Substitutions in a minibinder against a 3'-5' exonuclease

The target is a 3'-5' exonuclease, or one domain of it, with the sequence: MVAFDVETPNSRGDRICSAGLTVIENNRVVQTTEIRINPEAEFDWRCIRVHGIRPQDVEDEPAFPEVWDRIRDIMENSVILAHNATFDLGVLKRLLDHYELDFHPVRYADTLTISRAVYGKTMPNHKLGTLCAELGIPLDAHQAGSDSFGCAELYLRMQETAGSLTSFDRVYRFF

The 67-residue minibinder starts as: QKRLTIKINFHAENDAEARAVAAELLEAARAHAERSGNERLLDAKLEQLSPTRWRFVQRSLVKERRQ

The two are predicted to dock like this:
């Protein structure tokens, strides 16, 4: 399984300035990868306030087509986890469309949907940051891909609580 | 030319385990650069973040796509 998170330069939802990918193998987080990306788009200051990535931080990074094969290779043959998954997968879809790139359908599970079923009203809300804080999942402000790590750890904790979560698997089509 | 930086965080109990993981990541980075034909590995380094948390940082030059 691979947890996937993106940061966006603006609210158009068709570009990314960062991708985080956290790999789960044998019910354990094994690695978290962060890639900074030149979005080739204007930045909204409100987005900068959320993730701290400024235009100057990524102006020398490759654009998405130059790094897509690395991201694809990590995601390939895995169930994709994301918190509010249609957001991150939707951004990826529009990004692929923009650059005329392809991706096959993926199996995915939305940790927001799962958390509502597993925890319900026992949590104050189902935001990733709130769930991680309540469960004692560390968010390392200095680690890349922090949200993808939190998403992966959250999935593992929910699996410990509720058993198998494979009934939440869905298919996402990029065409 | 663009400079690609990839950061990979992982868990290892000690230096020997961390170096073994880093060696695997380095080999993967070299294999990818050879397959791509437009990427050249510049360097890689292993950083310790805590007694059990580690970061592998690789840097490459990537040939820009034609505009």

All structures and binding effects here are model predictions, and experiments might show otherwise.

Round 1 combines I8P and R35L, and the pair ranks far worse than the starting design, which remains the working design. The binder's Ile8, in its first strand, packs against target Gln31 and Thr33, while its Arg35, in a helix, has no lasting contact. The variant cannot be placed on the target with confidence. Proline lacks a backbone NH and could distort the strand, although the two substitutions are not separated here.

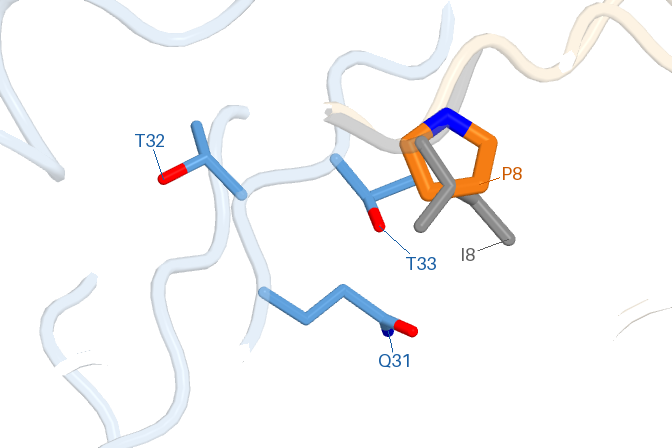
I8P beside target Gln31, Thr32 and Thr33, with the old side chain in gray, the new one in orange and target residues in blue. Here and below, any dashes link polar atoms that lie close in one sampled model; only those that persist from model to model count as bonds in the text.

In round 2, Q58A leaves the ranking about level and is not kept. The binder's Gln58, in the third strand, only grazes target Arg70. Alanine loses that contact, and binder Ile6 stops packing against target Ile35, with little apparent cost.

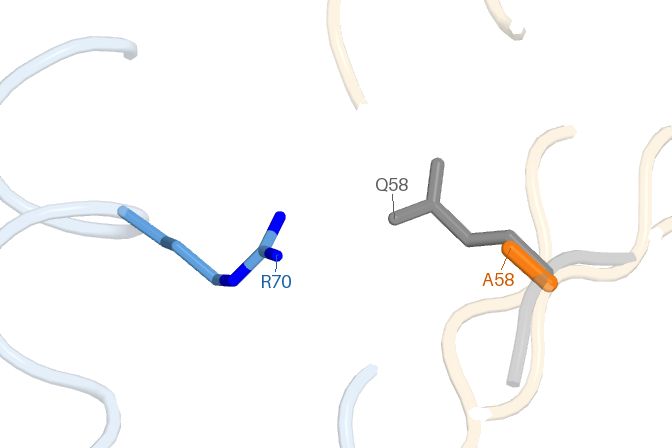
Q58A with target Arg70.

Round 3 tests R53Y, which ranks better and enters the working design. Arg53, in the binder's third strand, has no regular partner on the target, whereas tyrosine brushes target Thr32 and Phe149. An aromatic ring may suit this spot better than a flexible, charged chain, but such faint contacts explain the result only in part.

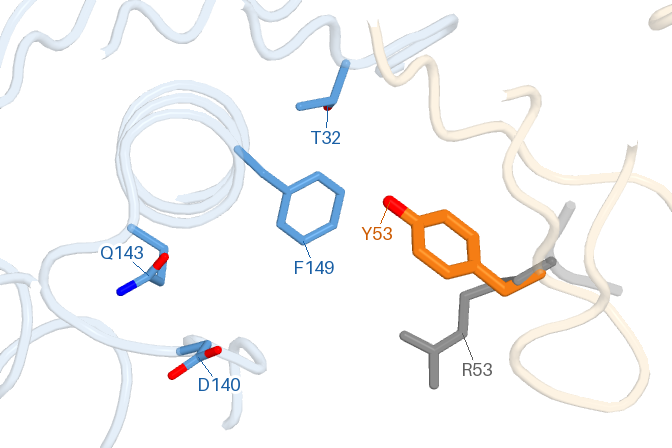
R53Y with target Thr32, Asp140, Gln143 and Phe149.

I8S, in round 4, brings a large predicted loss and is discarded. Where the binder's isoleucine rests on both target Gln31 and Thr33, serine reaches only Gln31. Although both target residues are polar, their side-chain carbons offer a packing surface, which a small hydroxyl side chain probably covers poorly.

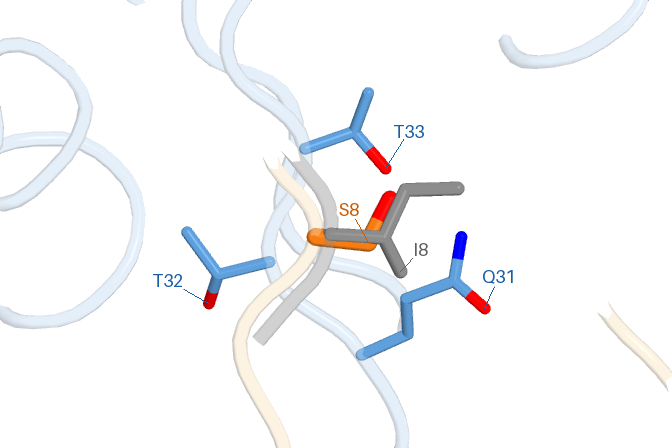
I8S with target Gln31, Thr32 and Thr33.

Round 5 pairs K7R with E39Q. The variant outperforms the working design in silico, and both substitutions are carried forward. Binder Arg7 keeps the lysine's backbone hydrogen bonding to target Glu34, though its positive charge lies close to that of target Arg36. In the binder's second strand, Glu39 has a salt bridge to target Arg70, which Gln39 exchanges for a hydrogen bond to the backbone of target Glu66.

Elsewhere, binder Arg35 gains a salt bridge to target Asp73, and binder Asn38 a hydrogen bond to target Glu66. Binder Arg65 forms a salt bridge with Glu66, as in the starting design, but stops packing against target Pro65. Removing a negative charge near this acidic target helix may help, yet neither substitution can be credited individually.

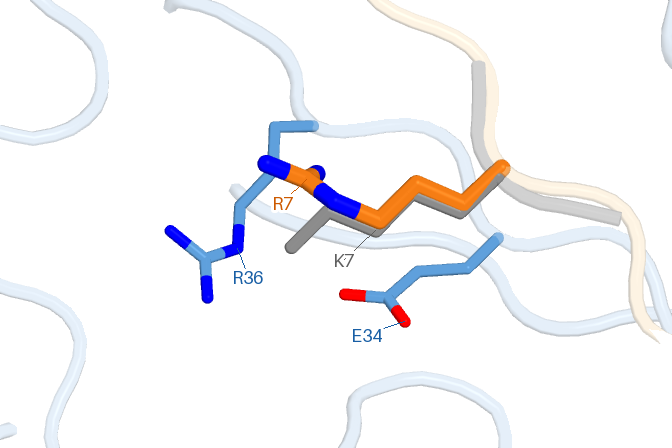
K7R with target Glu34 and Arg36.

In round 6, I8V together with R65N is predicted to bind worse, so neither is adopted. Valine, which is β-branched like isoleucine but one carbon smaller, still packs against target Gln31 and Thr33. In the binder's C-terminal loop, Arg65 both packs and pairs its charge with target Glu66, while the shorter, neutral asparagine hardly reaches it. The lost salt bridge is a plausible cause, though the smaller valine may contribute.

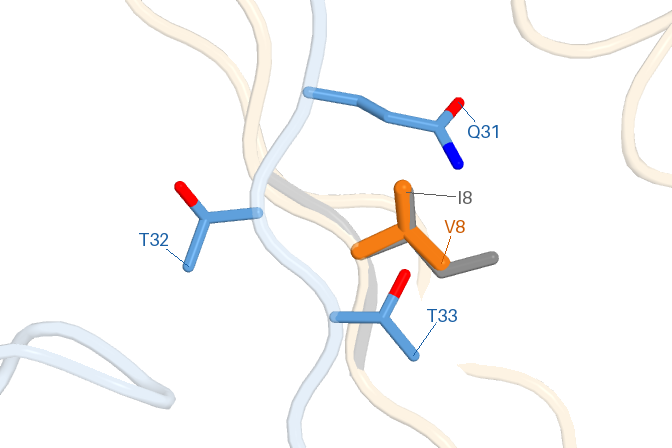
I8V with target Gln31, Thr32 and Thr33.

Round 7 introduces I8R, which underperforms by a wide margin in silico and is set aside. The snug fit of binder Ile8 on target Gln31 and Thr33 gives way to a complex with no reliable predicted arrangement. Taken with the serine result, this suggests that the position needs compact, nonpolar bulk, which a long, charged side chain does not supply.

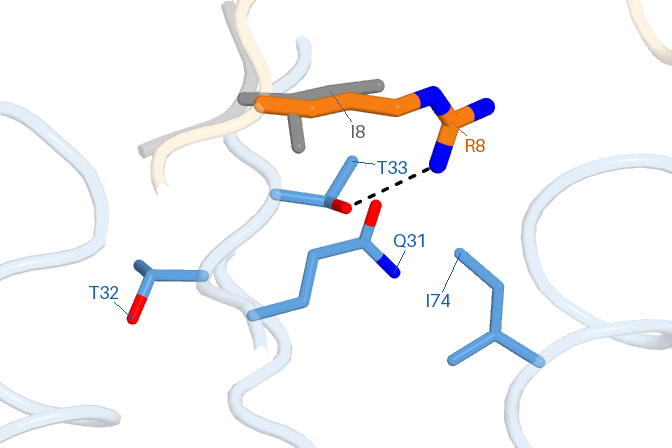
I8R with target Gln31, Thr32, Thr33 and Ile74.

A33V gives a predicted gain in round 8 and joins the working design. Neither alanine nor valine at this position in the binder's helix makes steady contact with the target, so the contacts do not explain the gain. The extra nonpolar bulk might improve packing within the binder.

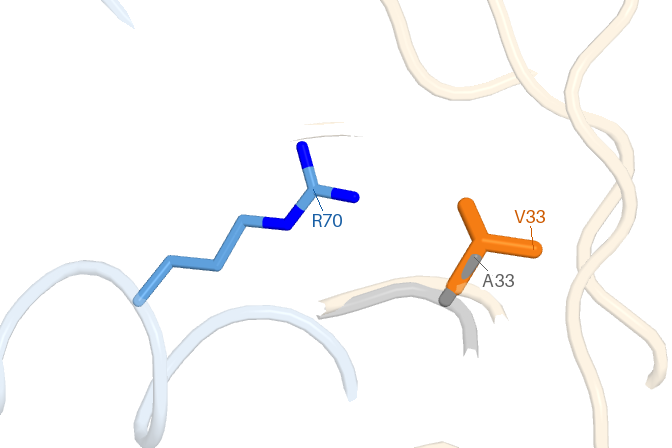
A33V with target Arg70.

Round 9 tests V62A, which ranks far worse and is dropped. Val62, in the binder's third strand, packs against target Pro62 and Glu66. With alanine, no dependable binding arrangement emerges. The valine's methyl groups presumably fill a space between the proline ring and the glutamate side chain that alanine leaves open.

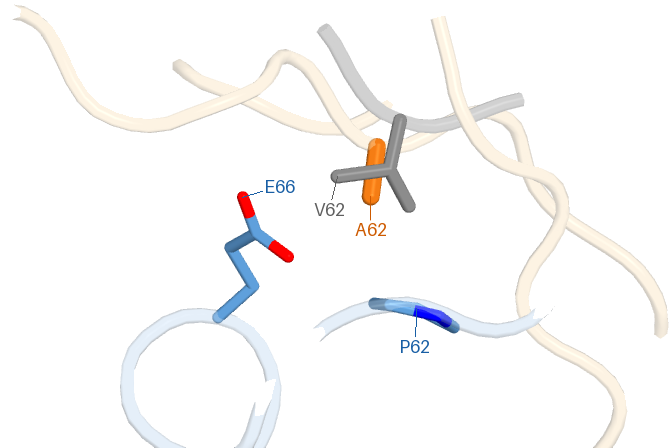
V62A with target Pro62 and Glu66.

Round 10 combines K2R and Q39D, for a large predicted loss that leaves the working design as it is. Lys2, at the start of the binder's first strand, hydrogen-bonds to the backbone of target Glu59 and lies along Asp60, Glu61 and Pro62. Arginine retains all of this except the packing on Asp60. Binder Gln39, by now only marginally in contact with target Glu66, becomes an aspartate that forms a salt bridge with target Arg70.

Binder Leu4 gains packing on target Arg70, and binder His32 a hydrogen bond to target Asp69. However, the backbone bond between binder Arg3 and target Asp60 disappears, as do the contacts of binder Asn38 and Val62 with target Glu66. Either substitution could be responsible, and the restored salt bridge to Arg70 evidently does not compensate.

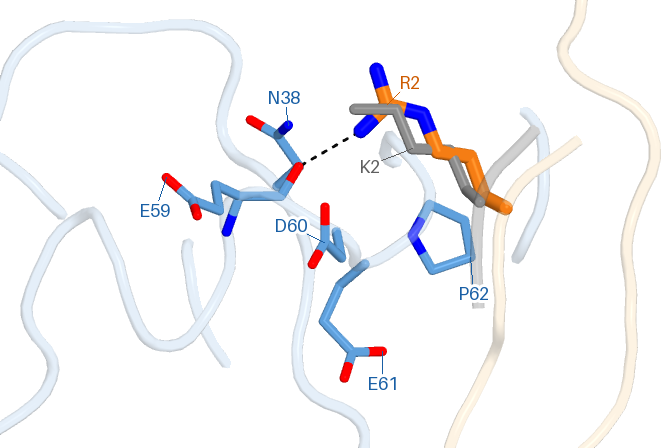
K2R with target Asn38, Glu59, Asp60, Glu61 and Pro62.

With K2N in round 11, the binder is predicted to bind far worse, and lysine is retained. Asparagine still packs against target Glu61 and Pro62, but loses the hydrogen bond to the Glu59 backbone and the packing on Asp60. This acidic target loop probably favors lysine for both its reach and its positive charge.

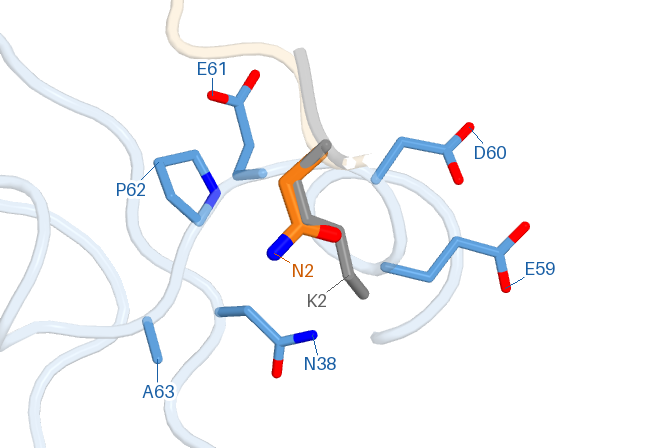
K2N with target Asn38, Glu59, Asp60, Glu61, Pro62 and Ala63.

In round 12, N9S has essentially no effect on the ranking and is not taken up. Position 9, in the binder's first strand, hydrogen-bonds to target Thr32 backbone to backbone, which serine does as readily as asparagine. A salt bridge also appears between binder Arg66 and target Glu40, without evident benefit.

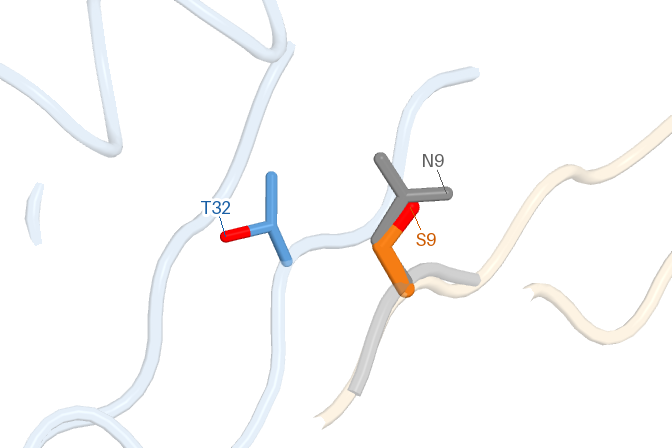
N9S with target Thr32.

Round 13 couples N9S with H32N, and the variant ranks about the same as the working design, which stays in place. Binder Ser9 again preserves the backbone bond to target Thr32. In the binder's helix, Asn32 packs against target Arg70 as the histidine does, suggesting that this contact does not require a ring.

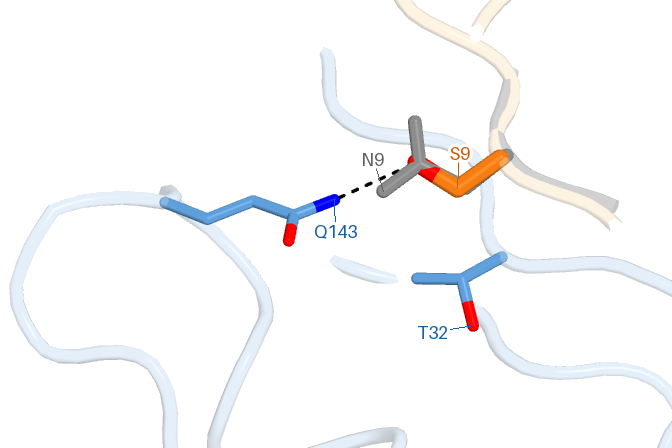
N9S with target Thr32 and Gln143.

E27A, in round 14, is neutral in silico and is left out. Neither glutamate nor alanine at this position on the binder's helix engages the target, consistent with the flat result. The salt bridge from binder Arg66 to target Glu40 appears here too, again with no predicted gain.

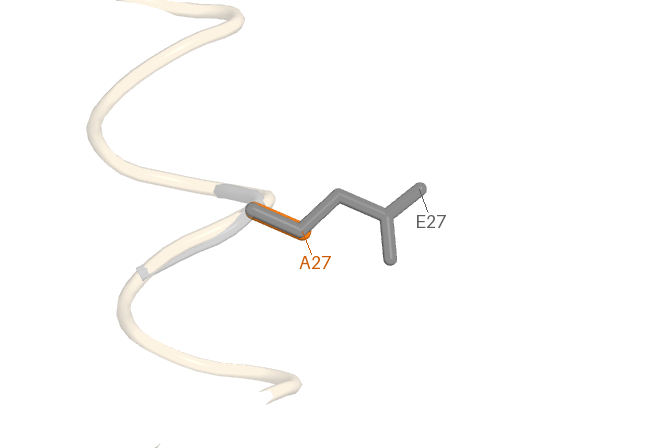
E27A, with no target residue close enough to be drawn.

Round 15 tests E24R, which produces no clear change in rank and is not carried forward. The substitution reverses a charge on the binder's helix, but neither side chain has a persistent target contact, so the interface seems indifferent to it.

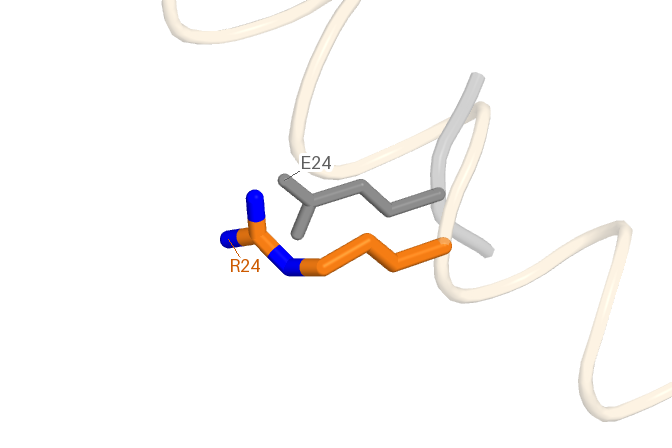
E24R, with no target residue close enough to be drawn.

In round 16, V62L ranks far worse, and the working design keeps its valine. Leucine holds the packing on target Pro62 but loses that on Glu66. Binder Lys2 also shifts, forming a salt bridge with target Glu66 and giving up its contacts with Glu59, Asp60 and Glu61. Since alanine also ranks far worse, the site appears to select for valine's size and shape, and nonpolar character alone is insufficient.

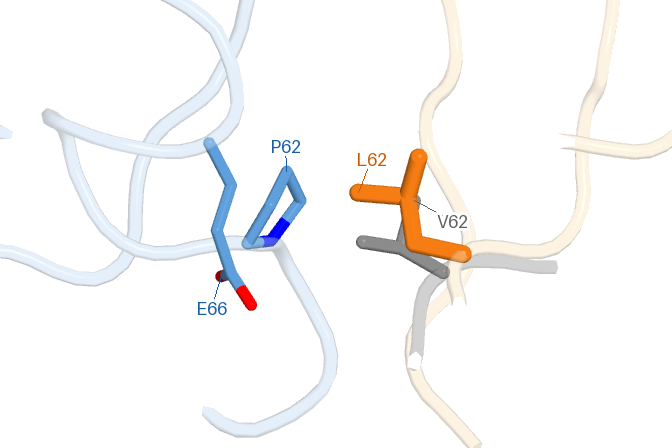
V62L with target Pro62 and Glu66.

The best design overall carries K7R, A33V, E39Q and R53Y. It ranks far better than the starting design, and its interface is predicted with confidence. Its sequence is: QKRLTIRINFHAENDAEARAVAAELLEAARAHVERSGNQRLLDAKLEQLSPTYWRFVQRSLVKERRQ

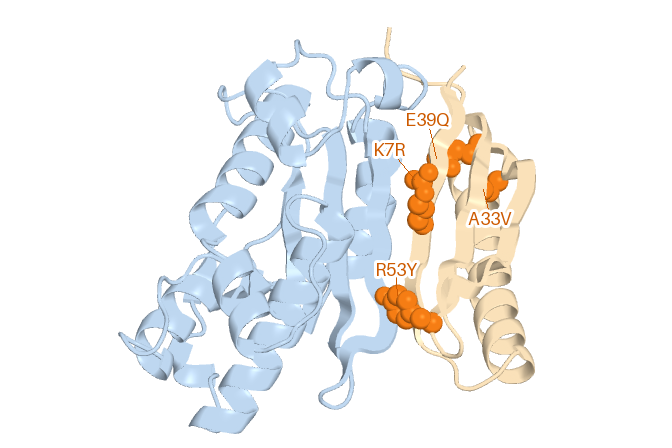
The whole final complex, with the target in pale blue, the binder in pale orange and the side chains that differ from the start as orange spheres.

For this target, the predictions favor a binder strand that pairs with the target's backbone: binder Arg7 with Glu34, Asn9 with Thr32, and Arg3 with Asp60. Positions 7 and 9 tolerate the side-chain changes tried, whereas the preferred residues nearby are more specific. Binder position 8 favors compact, nonpolar isoleucine over target Gln31 and Thr33, and position 2 a long, positive lysine along the loop from Glu59 to Pro62. Binder Leu4 and Ile6, never varied, add packing on target Pro62 and Val67 and on Ile35 and Arg70, respectively.

Around target Glu66, the predictions favor valine at binder position 62 and, less certainly, a salt-bridging arginine at 65 and a neutral residue at 39, both tested only in pairs. Binder Asn38 and Glu64 also contact this glutamate. Tyr53 and Val33 in the binder each give a predicted gain despite little or no direct contact. The substitutions to avoid are serine, arginine and probably proline at position 8, a short neutral side chain at 2, and alanine or leucine at 62. A new salt bridge is no assurance of better predicted binding, especially when packing and backbone hydrogen bonds are lost alongside it.